# Mutations in an antibody Fv designed against a head-tail adaptor

The target was the head-tail adaptor from Actinomycetes: MGIPAWLLRHEITVEPYEGSGANGPIYGDARTVRCFLDEGRTAVRNSEGREVTAEAVAYCPLDAGIGTEDRVTALGRESRVLTVKRRDGGGLPTPDHLEVALQ

The starting Fv, numbered sequentially along each chain, was: VH: QVQLVQSGAEVKKPGASVKVSCKASGYDFIFIILHWVRQAPGQGLEWMGRILLFVNKTKYAPRLQDRVTMTRDTSTSTVYMELSSLRSEDTAVYYCARNADYYPYGIAVWGQGTTVTVSS VL: DVVMTQSPLSLPVTLGQPASISCKSSQSLLDDLGNNLVNWFQQRPGQSPRRLIYKASTRDSGVPDRFSGSGSGTDFTLKISRVEAEDVGVYYCMQDLQLPDTFGQGTRLEIK

Every structure and binding outcome here was predicted, with no experimental measurement behind it.

## 1. Heavy R50Y

The series opened with heavy R50Y, and computed binding went down. In CDR-H2, Arg50 had formed a salt bridge with target Asp38, which a neutral tyrosine could not replace. The variant could not be placed reliably on the target, so the starting design remained the template.

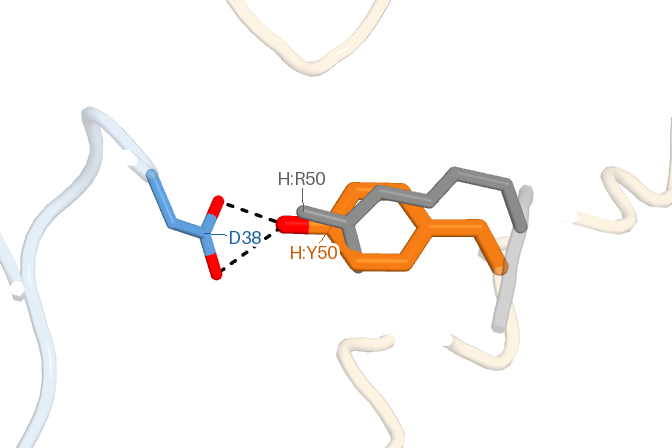
Heavy R50Y beside target Asp38, with the old side chain gray, the new one orange and the target blue. Only one of the repeated predictions is pictured each time, with dashes for its possible hydrogen bonds; some don't hold up in repeat predictions, and the text doesn't count them.

## 2. Heavy F31I

Heavy F31I, in CDR-H1, weakened the modelled interaction. Phe31 had rested against target Met1, Pro4, Trp6, Leu7 and Pro95. Isoleucine gave no dependable binding geometry, perhaps because a branched side chain covered this patch less well than a ring.

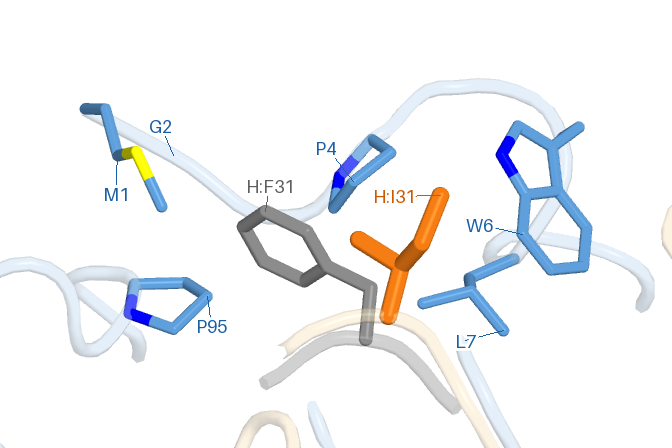
Heavy F31I with target Met1, Pro4, Trp6, Leu7 and Pro95.

## 3. Heavy F54I

With heavy F54I, predicted affinity was lower. Phe54 had reached from CDR-H2 into a hydrophobic cluster of target Ile3, Leu7, Phe36, Tyr59 and Pro95. The new complex was too uncertain to inspect, but isoleucine plausibly left that space underfilled.

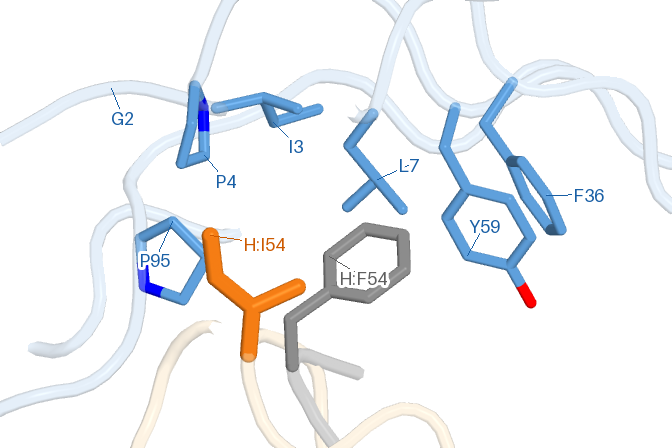
Heavy F54I among target Ile3, Leu7, Phe36, Tyr59 and Pro95.

## 4. Heavy I107M

Heavy I107M brought a predicted gain and became the template. Neither side chain at this CDR-H3 position kept contact with the target, but nearby heavy Pro104 now packed against target Trp6 and Arg9. The flexible methionine may have acted indirectly, by letting the loop settle differently.

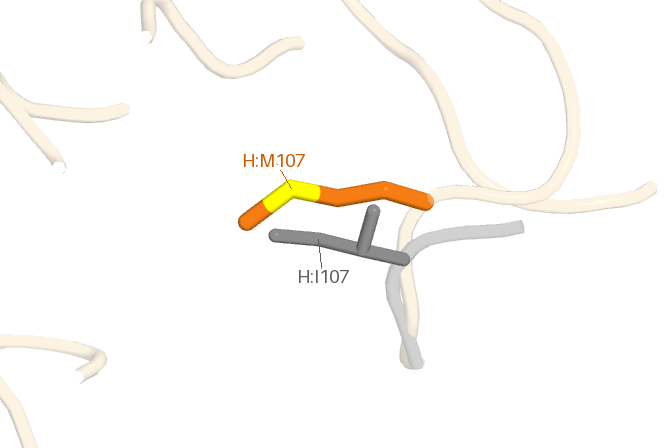
Heavy I107M, with no target residue near enough to show.

## 5. Light D32G

Over in CDR-L1, light D32G left computed binding about level. Asp32 had only grazed target Leu75, and glycine made no lasting contact. Heavy Ile33 also lost its packing against target Leu7, apparently at little cost. The template kept its aspartate.

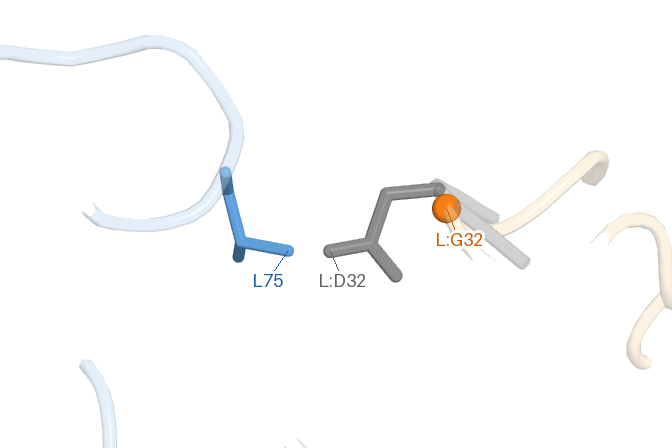
Light D32G near target Leu75.

## 6. Heavy V55M, Y102M and Y103N

Heavy V55M, Y102M and Y103N came together, and the modelled interaction became far stronger. In CDR-H2, Met55 met target Tyr59 and His97, just as valine had. In CDR-H3, Met102 packed against target Trp6, which tyrosine had only brushed, while position 103 stayed at that residue's fringe.

Farther away, light Asp32 gained a hydrogen bond to the backbone of target Leu75, and light Leu33 settled against target Glu11 and Arg34. Heavy Phe31 lost target Leu7, and heavy Phe54 lost target Ile3. This comparison could credit no single mutation, and all three entered the template.

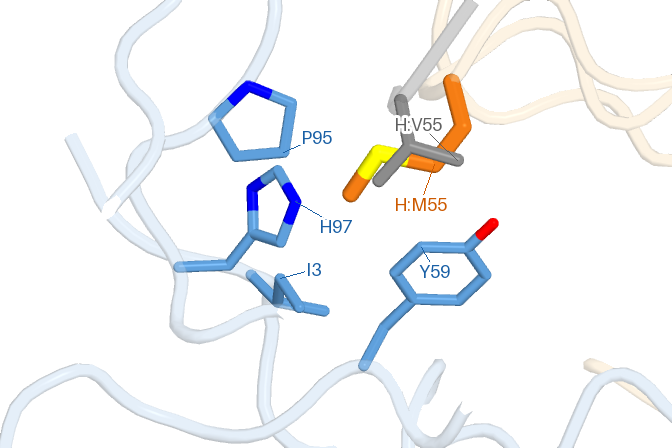
Heavy V55M with target Ile3, Tyr59, Pro95 and His97.

## 7. Heavy M55V

Heavy M55V restored the valine, and predicted affinity was higher. Position 55 still touched target Tyr59 and His97, while heavy Phe54 picked up target Ile3 and Tyr59, suggesting that a compact neighbor gave the ring room. The previous gain therefore appeared to come from heavy Y102M, Y103N or both. This variant became the template.

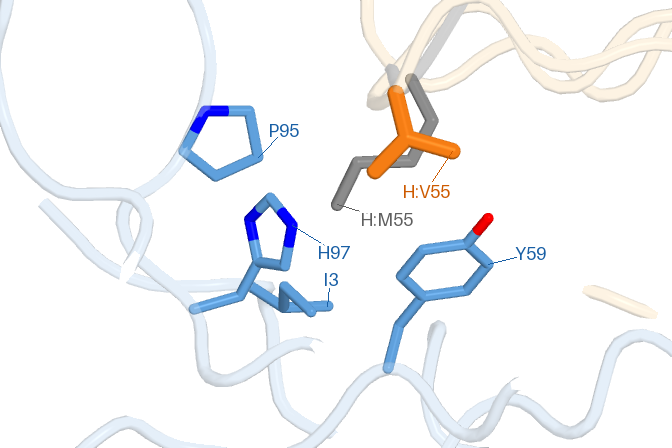
Heavy M55V with target Ile3, Tyr59, Pro95 and His97.

## 8. Heavy L52N

Heavy L52N, in CDR-H2, produced a predicted loss. Leucine had lain against target Phe36 and Asp38, whereas asparagine held only Phe36. Although contacts appeared elsewhere, heavy Lys59 lost its salt bridge to target Asp38, and heavy Phe54 slipped off target Tyr59. The leucine's nonpolar bulk probably helped position both neighbors.

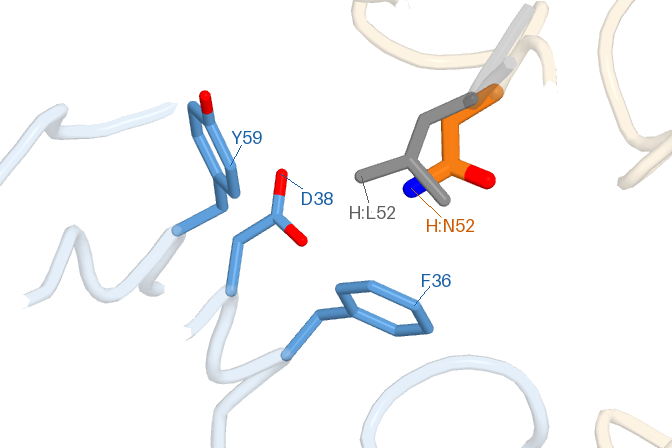
Heavy L52N beside target Phe36, Asp38 and Tyr59.

## 9. Heavy F31Y

Heavy F31Y left predicted affinity essentially unchanged and was not carried forward. Tyrosine preserved the contacts with target Pro4 and Trp6 and added Leu7. Set beside the isoleucine result, this suggested that the aromatic ring mattered and an extra hydroxyl was tolerated.

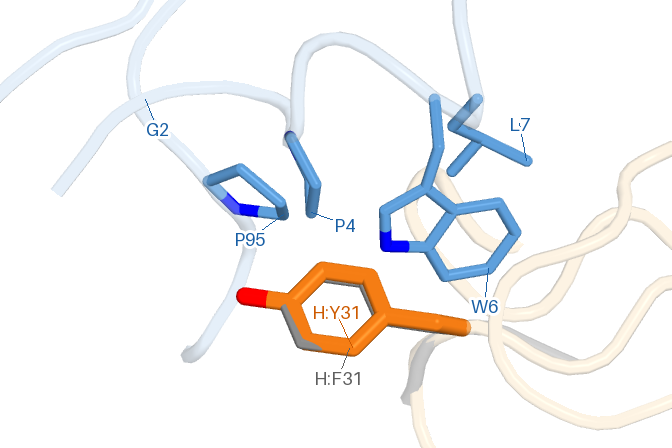
Heavy F31Y with target Pro4, Trp6 and Leu7.

## 10. Heavy K57D and N99D, light L33S

When heavy K57D and N99D joined light L33S, computed binding went down. Heavy Lys57 had skimmed target Asp38, Tyr59 and Glu99, and its replacement put a negative charge near Asp38, a likely repulsion. Heavy position 99 lost a faint contact with target Trp6. Light Ser33 traded packing against target Glu11 and Arg34 for a hydrogen bond to Arg34. Any of these could have contributed.

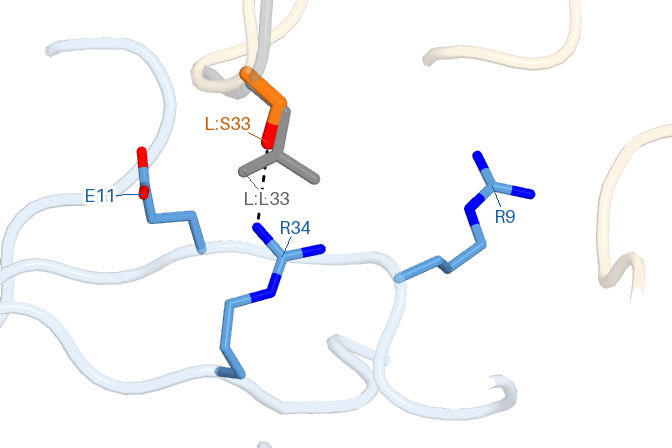
Light L33S near target Arg9, Glu11 and Arg34.

## 11. Heavy D28T

Heavy D28T was expected neither to help nor to hurt, and the template stood. That fitted its place in CDR-H1, where neither aspartate nor threonine consistently reached the target.

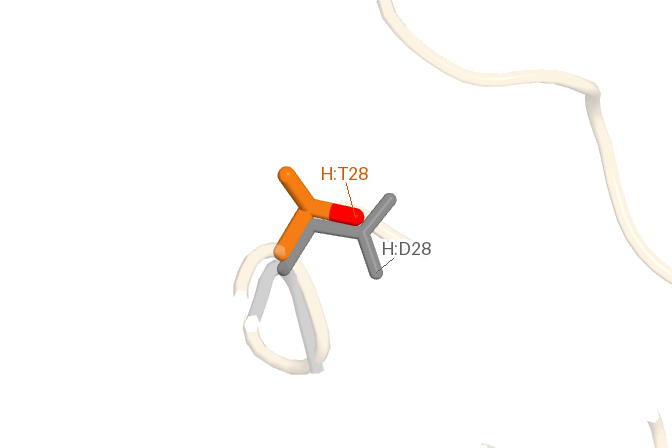
Heavy D28T, with no target residue within drawing range.

## 12. Heavy P104W, light D31L and L37V

Combining heavy P104W with light D31L and L37V made the modelled interaction weaker. Proline had fitted against target Trp6, Leu7 and Arg9, but tryptophan retained only Arg9. Both light positions touched the target marginally before and after. Heavy Tyr105 also lost its packing against target Arg9, and light Asp32 let go of target Leu75. Crowding by tryptophan was a possible cause, though it was never tested alone.

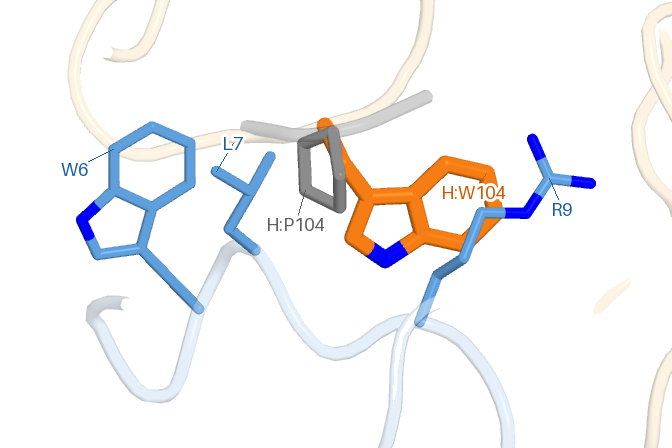
Heavy P104W with target Trp6, Leu7 and Arg9.

## 13. Heavy I30E and R50T, light L33H

Heavy I30E and R50T, together with light L33H, were expected to hurt. Heavy Ile30 had leaned on target Pro93, which glutamate scarcely reached. Heavy Thr50 gave up the salt bridge to target Asp38. Light His33 kept the packing against target Glu11 and Arg34 and added a hydrogen bond to Arg34. The missing salt bridge echoed the first variant, but the effects could not be separated.

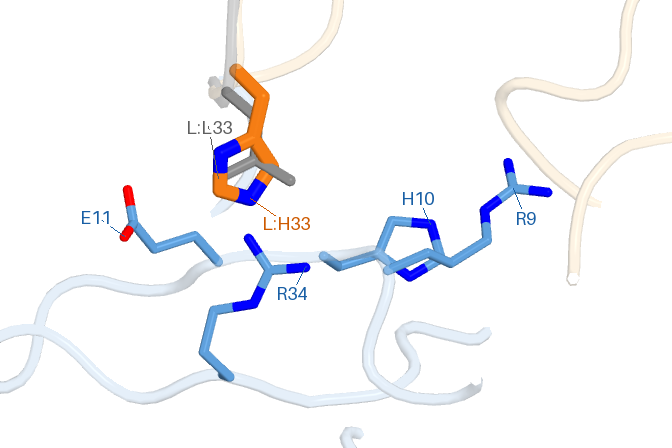
Light L33H beside target Arg9, His10, Glu11 and Arg34.

## 14. Heavy F31Y and M102I, light D32W

With heavy F31Y and M102I plus light D32W, predicted affinity was lower. Both heavy positions retained their contacts, including target Trp6. Light Trp32 lay against target His10 and Leu75 but lacked aspartate's hydrogen bond to the Leu75 backbone, and light Leu97 lost that same target residue. Since heavy F31Y alone had been neutral, suspicion fell on the other two mutations.

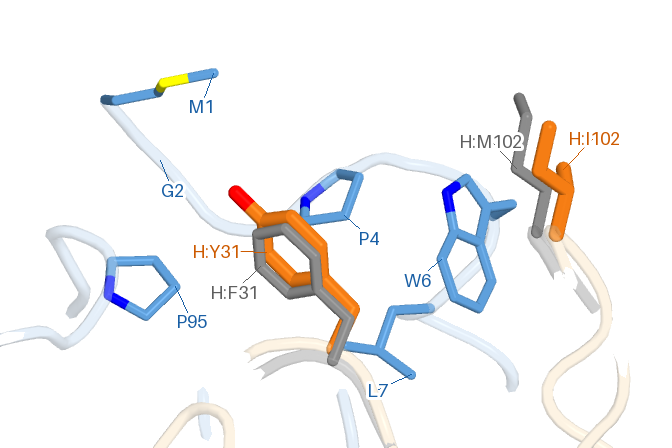
Heavy F31Y and M102I with target Pro4, Trp6 and Leu7.

## 15. Heavy F54Y, K59R and P104N

Heavy F54Y, K59R and P104N gave a large predicted loss. Tyr54 hydrogen-bonded to target His97 but abandoned target Phe36 and Tyr59. Arg59 kept the salt bridge to target Asp38 and added hydrogen bonds to target Gly40 and Thr42. Asn104 retained proline's contacts and bonded to the backbone of target Leu7. Lost aromatic packing, the cost of burying polar groups or a looser CDR-H3 may have outweighed the new bonds, but the contacts did not settle the matter.

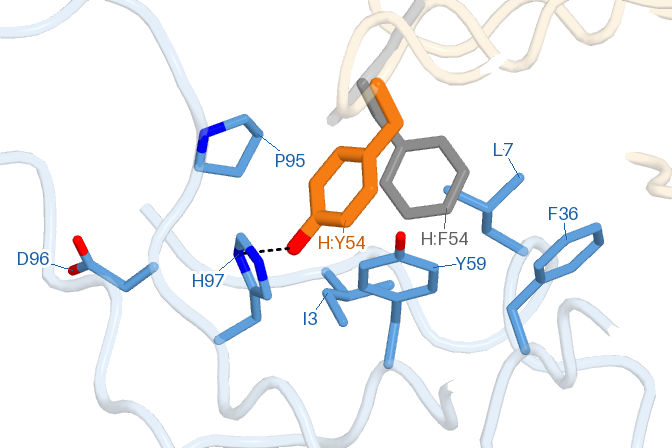
Heavy F54Y among target Ile3, Leu7, Phe36, Tyr59, Pro95 and His97.

## What the target favored

Variant 7 was the best overall, carrying heavy Y102M, Y103N and I107M, with far higher predicted affinity than the start: VH: QVQLVQSGAEVKKPGASVKVSCKASGYDFIFIILHWVRQAPGQGLEWMGRILLFVNKTKYAPRLQDRVTMTRDTSTSTVYMELSSLRSEDTAVYYCARNADMNPYGMAVWGQGTTVTVSS VL: DVVMTQSPLSLPVTLGQPASISCKSSQSLLDDLGNNLVNWFQQRPGQSPRRLIYKASTRDSGVPDRFSGSGSGTDFTLKISRVEAEDVGVYYCMQDLQLPDTFGQGTRLEIK

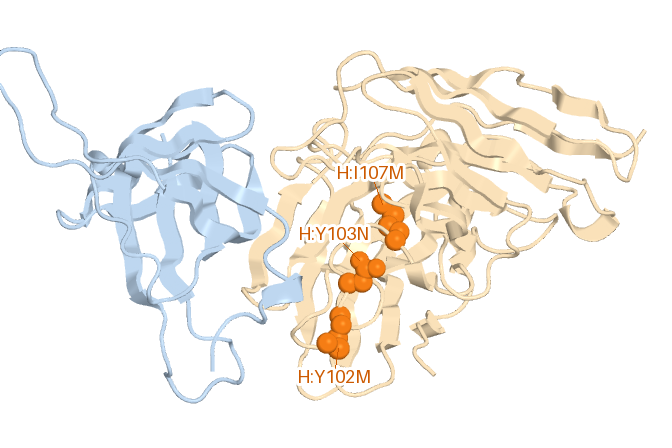
The final complex, with the target pale blue, the binder pale orange and side chains that differ from the start as orange spheres.

The predictions favored aromatic rings on the target's hydrophobic surface: phenylalanine or tyrosine at heavy 31 and phenylalanine at heavy 54, supported by heavy Leu52 and a compact Val55. They also favored positive charge facing target Asp38, supplied by heavy Arg50 and Lys59.

Around target Trp6 and Arg9, the preferred CDR-H3 combined Met102, Asn103, Pro104 and Tyr105, with Met107 apparently helping from outside the interface. Light Asp32 and Leu97 held target Leu75, light Leu33 covered target Glu11 and Arg34, and light Asp96 formed a salt bridge with target Arg9.

The predictions disfavored isoleucine in place of either aromatic anchor, removal of heavy Arg50 and asparagine at heavy 52. Less certainly, because the mutations came in groups, they argued against negative charge near target Asp38 and bulk at heavy 104. Extra hydrogen bonds did not rescue computed binding in the combinations that replaced heavy Arg50 or Phe54.